A glutamate on a surface helix marked the middle of this site on a Eubacteriales HPr family protein of the phosphotransferase system. The starting nanobody made hydrogen bonds to it through CDR2 and packed against it through CDR1.

Target: MVTRKIVIRDPAGLHLRPAQKFCEIAMQYECGISFEVPGGSICANAKSVLSVLAAGIKGGTAIIVRCDGADEDEALEAFVSEFGEE

Starting nanobody: EVQLQASGGGLVQAGGSLRLSCAASRSDDILLIMGWYRQAPGKQRELVASIGLSGITKYPDSVKGRFAISRDNAENTVYLQMNSLKPEDTAVYYCNTKNVFERRFWGQGTQVTVSS

All structures and effects here came from computation, and none was measured in an experiment. Numbering runs sequentially along each chain, without an antibody scheme. Edited residues belong to the binder and their contact partners to the target. Each variant was compared with the working design, the best up to that point.

Phe101Leu changed a CDR3 residue that only grazed the target's Leu50. It was predicted to leave affinity about the same and was not kept. Leucine made no steady contact, suggesting that the ring had contributed little.

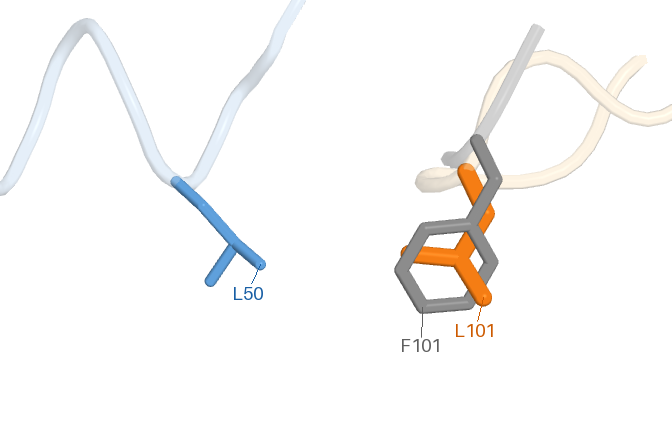
Phe101Leu beside target Leu50, with the old side chain in gray, the new one in orange and target residues in blue. In every panel, a dashed line is a polar contact in that particular model; only those that persist from model to model count as bonds in the text.

Ser54Arg replaced a CDR2 serine that hydrogen-bonded through both backbone and side chain to the central glutamate, Glu24. The edit was predicted to destabilize the complex severely. No reliable pose emerged, so the cause was uncertain; a long cation near the target's Arg17 and Lys21 may have been hard to accommodate in this design.

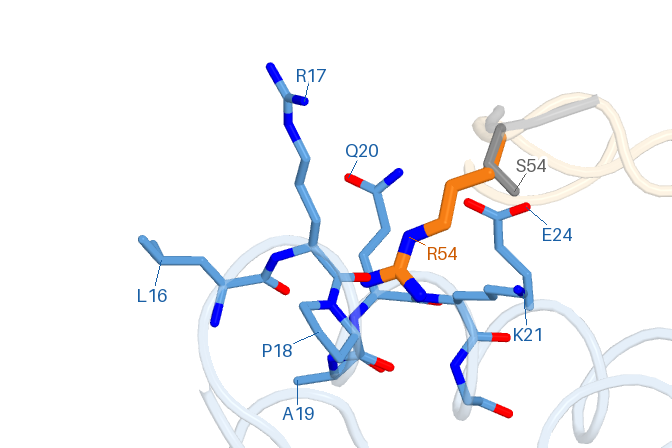
Ser54Arg laid onto the working design's pose, near target Arg17, Gln20, Lys21 and Glu24.

Ser54Ile removed the same hydroxyl from beside Glu24 and was expected to hurt. Isoleucine kept the backbone bond and packed on Gln20, Lys21 and Glu24, but binder Leu32 and Ile33 lost some contacts. The new packing apparently did not repay those losses and the missing side-chain bond.

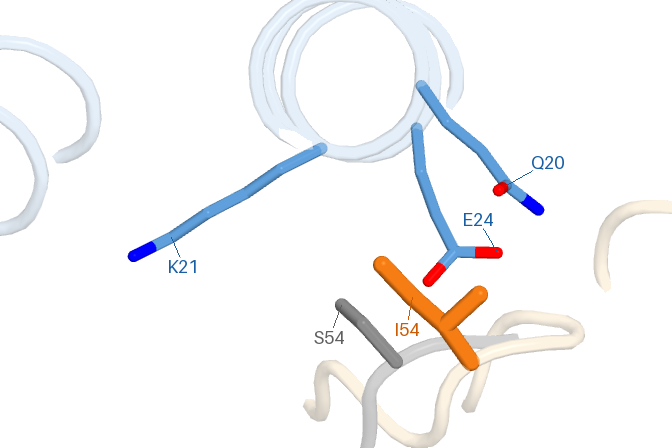
Ser54Ile with target Gln20, Lys21 and Glu24.

Ser50His/Gly52Asn/Ile56Leu/Lys98Met altered residues along the helix. Ser50 hydrogen-bonded to Gln28, and Gly52 brushed Glu24 and Gln28. Ile56 packed on Lys21, Ile25 and Glu82 with a backbone bond to Gln28, while Lys98 bonded to the Met27 backbone. A large drop in affinity was predicted. The variant had no dependable pose, and no single edit could be blamed.

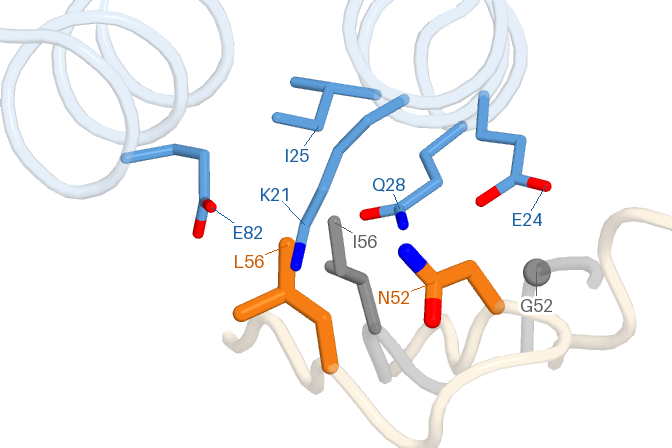
Ile56Leu and Gly52Asn near target Lys21, Glu24, Ile25, Gln28 and Glu82.

Ile56Ser/Glu102Ile changed the isoleucine lying on Ile25 and a CDR3 glutamate resting on Met27 and Lys47. The pair was expected to hurt badly. Again the binder could not be placed with confidence. Lost hydrophobic cover at position 56 was a plausible cause, though the edits were not separated.

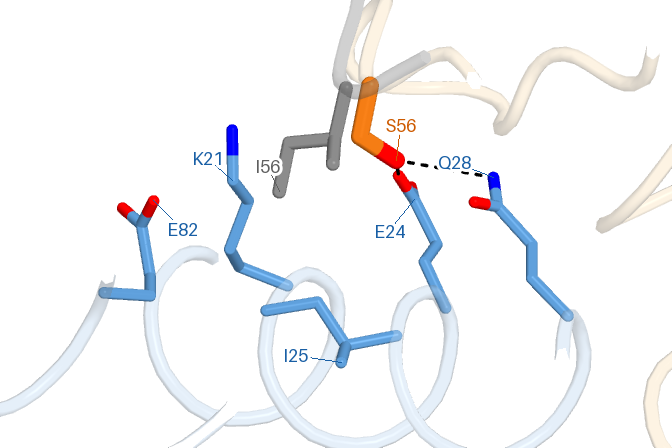
Ile56Ser near target Lys21, Ile25, Gln28 and Glu82.

Lys98Ile removed the amine that bonded to the Met27 backbone. Predicted stability hardly moved, and the working design stayed. Isoleucine only skimmed Met27, while binder Ser50 gained packing on Gln28, so the lysine's bond seemed dispensable.

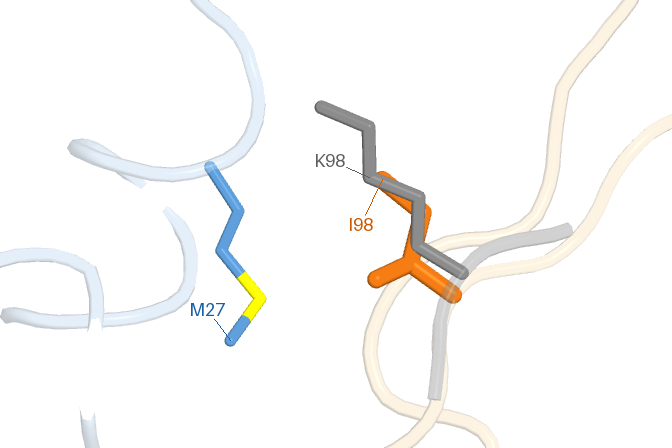
Lys98Ile beside target Met27.

Ser54Tyr put an aromatic ring in place of the serine bonded to Glu24. It was expected to reduce affinity sharply. Tyrosine hydrogen-bonded to Gln20 and kept the backbone bond, and binder Ile56 gained contacts with Glu24. As with isoleucine, however, Leu32 and Ile33 lost packing, suggesting that bulk here disturbed this version of CDR1.

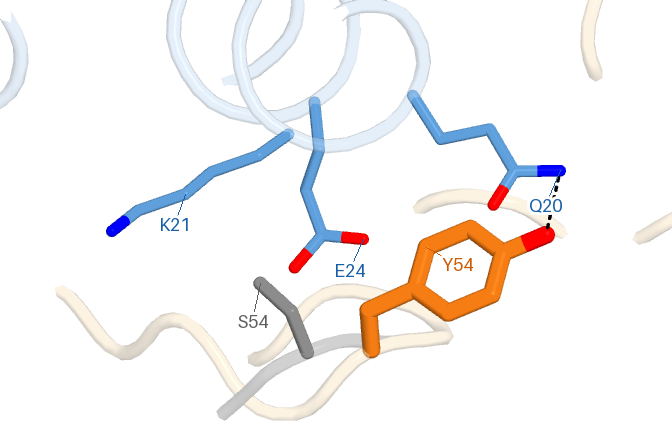
Ser54Tyr with target Gln20, Lys21 and Glu24.

Ser50Ile/Ile51Leu/Gly52Asn/Ile56Val reworked CDR2, where Ser50 and Ile56 bonded to Gln28 and Ile51 and Gly52 lay lightly against it. The set was predicted to destabilize the complex. The binder took a different pose, with Ile50 on Glu30, Asn52 on Tyr29 and bonded to Asp71, Val56 on Glu74, and Leu51 without a steady partner. These contacts apparently could not replace the original grip on the helix.

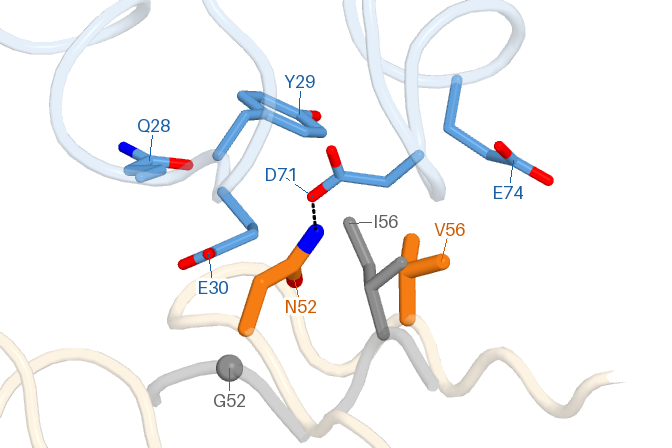
Ile56Val and Gly52Asn near target Gln28, Tyr29, Asp71 and Glu74, with the working design overlaid on the variant's pose.

Gly52Phe added a large side chain where glycine had just reached Glu24 and Gln28. A steep loss of affinity was predicted, and no convincing pose was found. The loop probably ran too close to the helix to admit a ring.

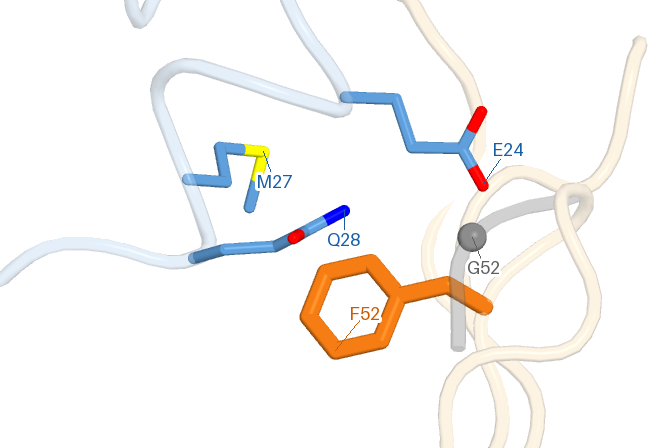
Gly52Phe near target Glu24, Met27 and Gln28.

Ile33Asn made a CDR1 residue polar where it had packed on Glu24, Met27 and Gln28. This was expected to hurt greatly. The model gave no trustworthy pose; an amide likely suited the methionine and its neighbors' aliphatic stems poorly.

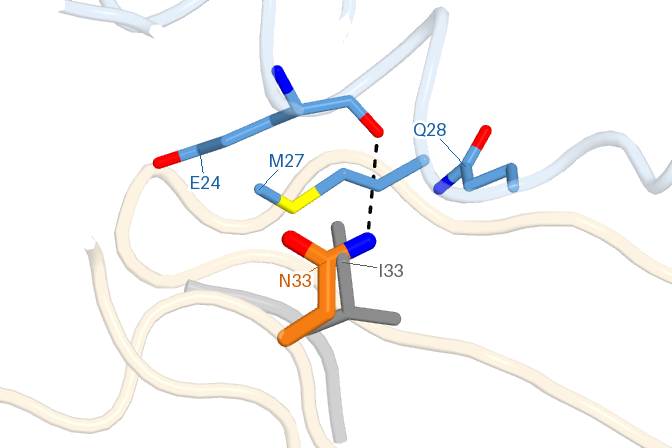
Ile33Asn near target Glu24, Met27 and Gln28.

Leu53Pro changed a CDR2 residue that packed on Gln20 and made a backbone hydrogen bond to Glu24. Affinity was expected to fall. Proline, which has no backbone NH, only packed on Glu24. Binder Ile56 gained a bond to that glutamate, but Leu32 lost much of its packing, and these losses probably outweighed the gain.

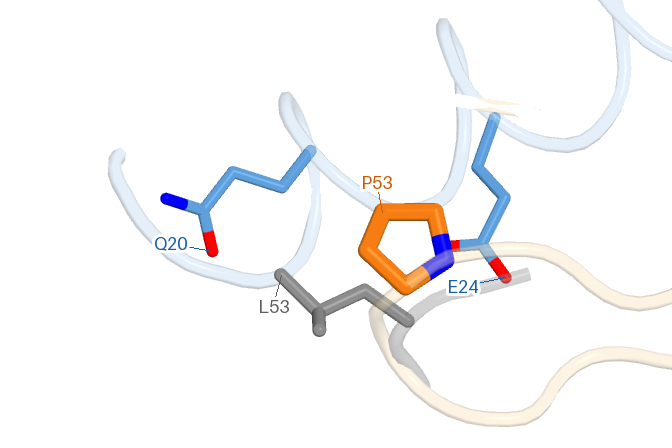
Leu53Pro with target Gln20 and Glu24.

Ile56Phe/Lys58Arg changed the isoleucine on Lys21, Ile25 and Glu82, together with a lysine that bonded to the Gln28 backbone, packed on Gln28 and Tyr29, and formed a salt bridge with Asp71. The pair was predicted to stabilize the complex and became the working design. Phenylalanine covered Ile25, Ala78 and Glu82, while arginine bridged to both Asp71 and Glu74, and the bonds to Gln28 survived. Broader hydrophobic cover, fuller charge pairing or both may have outweighed small packing losses at binder Leu32 and Leu53.

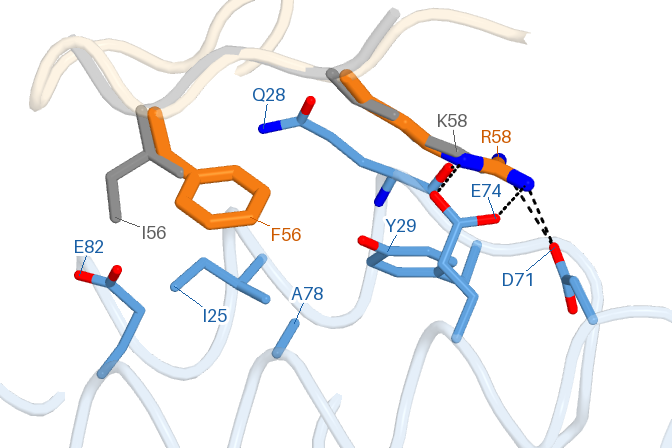
Ile56Phe/Lys58Arg with target Ile25, Tyr29, Asp71, Glu74, Ala78 and Glu82.

Ile33Val trimmed a carbon from the side chain on Glu24, Met27 and Gln28. It was expected to enhance affinity and was carried forward. Valine packed on Glu24 and Gln28 but no longer on Met27. The contacts did not explain the gain, though a smaller side chain that stayed nonpolar may have fitted more comfortably.

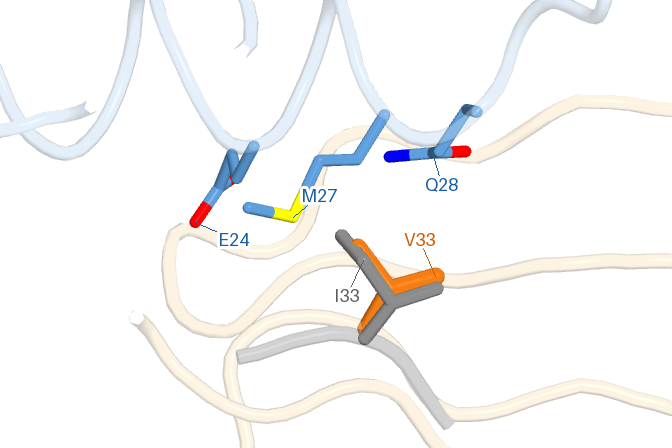
Ile33Val with target Glu24, Met27 and Gln28.

Ile51Arg/Gly52Ala/Gly55Ser/Phe56Trp enlarged three residues in faint contact with Glu24 or Gln28, plus the phenylalanine on Ile25, Ala78 and Glu82. Strong destabilization was predicted. Ala52 packed on Glu24, Trp56 traded Glu82 for packing on Gln28, and Arg51 and Ser55 added little. Binder Tyr37 and Arg104 engaged Glu30, but Leu53 lost its backbone bond to Glu24, and Val33 and Ser54 lost packing. The combined bulk may have pried CDR2 from the helix.

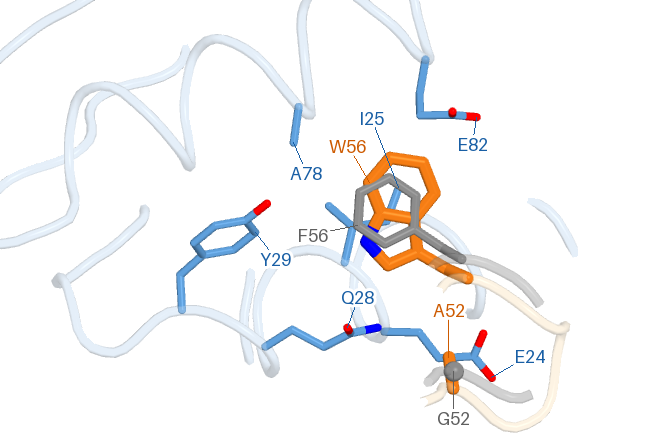
Phe56Trp and Gly52Ala with target Glu24, Ile25, Gln28, Ala78 and Glu82.

Leu32Met/Ser54Arg/Thr57Ile/Arg104Asn changed the leucine on Gln20, Cys23, Glu24 and Met27, and the serine bonded to Glu24 and now touching Lys21. Thr57 only grazed Gln28, and Arg104 had no steady partner in this design. The combination was expected to help and became the working design. Met32 packed on Gln20, Cys23 and Met27. Arg54 lay along Arg17, Gln20, Lys21 and Glu24, bonding to Gln20 and keeping its backbone bond despite the like charge of Arg17. Binder Gly55 and Phe56 gained backbone bonds to Glu24, while Ile57 and Asn104 added no contacts. Since Ser54Arg alone had fared so poorly, flexible Met32 or the earlier edits may have made room for it, but no variant isolated the cause.

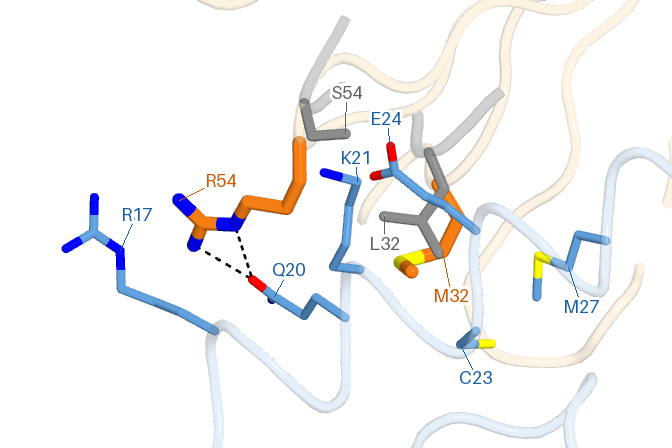
Leu32Met and Ser54Arg with target Arg17, Gln20, Lys21, Cys23, Glu24 and Met27.

Val100Ala shortened a CDR3 residue packed on Val49. It was expected neither to help nor to hurt appreciably, and valine stayed. Alanine only brushed Met27 and Val49, so this peripheral packing seemed to matter little.

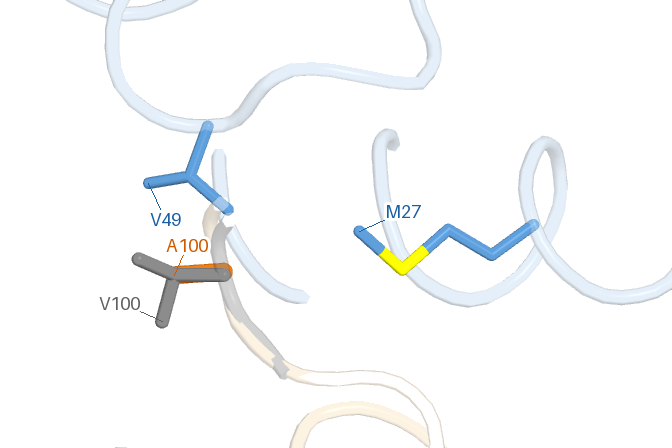
Val100Ala near target Met27 and Val49.

Asp28Leu/Val100Ala paired that trimming of the Val49 contact with a change to a CDR1 aspartate that had no steady partner. Lower affinity was predicted. Leu28 also stayed clear of the target, and Ala100 skimmed Met27, Lys47 and Val49. Because Val100Ala alone was neutral, the loss pointed to Asp28Leu or the pairing, though the contacts did not explain it.

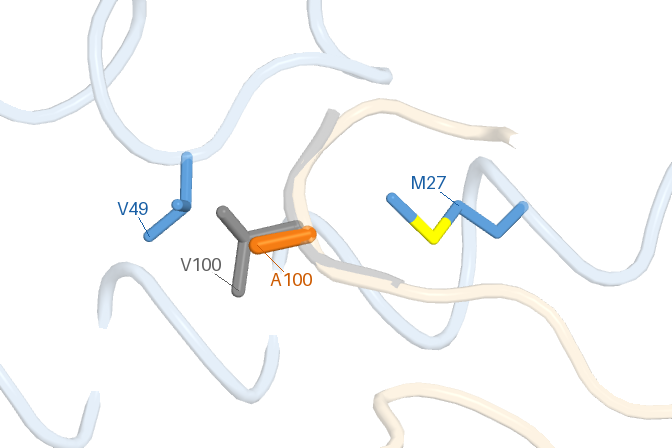
Val100Ala, from the Asp28Leu/Val100Ala variant, near target Met27 and Val49.

The best design overall carried Leu32Met/Ile33Val/Ser54Arg/Ile56Phe/Thr57Ile/Lys58Arg/Arg104Asn. It had a confidently modelled interface and was predicted to form a far more stable complex than the starting nanobody.

Final nanobody: EVQLQASGGGLVQAGGSLRLSCAASRSDDILMVMGWYRQAPGKQRELVASIGLRGFIRYPDSVKGRFAISRDNAENTVYLQMNSLKPEDTAVYYCNTKNVFERNFWGQGTQVTVSS

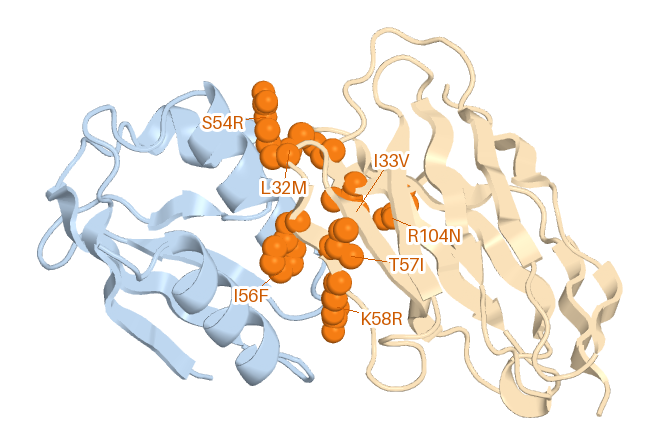
The final complex, with the target in pale blue, the binder in pale orange and side chains that differ from the start as orange spheres.

The predictions favored a binder whose CDR2 hugged the helix, with the backbone of positions 53 to 56 bonded to target Glu24, and Ser50, Phe56 and Arg58 bonded to target Gln28. The best designs paired phenylalanine at 56, over the target's Ile25 and Ala78, with arginine at 58, facing its Asp71 and Glu74. In CDR1 they favored a small nonpolar residue at 33 and a longer hydrophobic one at 32, on target Cys23 and Met27. Position 54 depended on context: serine suited the starting design, and arginine was favored only alongside other edits. Single edits at CDR3 positions 98, 100 and 101 made little difference. The predictions argued against bulk at Gly52, proline at 53, asparagine at 33, isoleucine or tyrosine at 54 in the starting design, and new contacts bought by loosening the hold on the helix.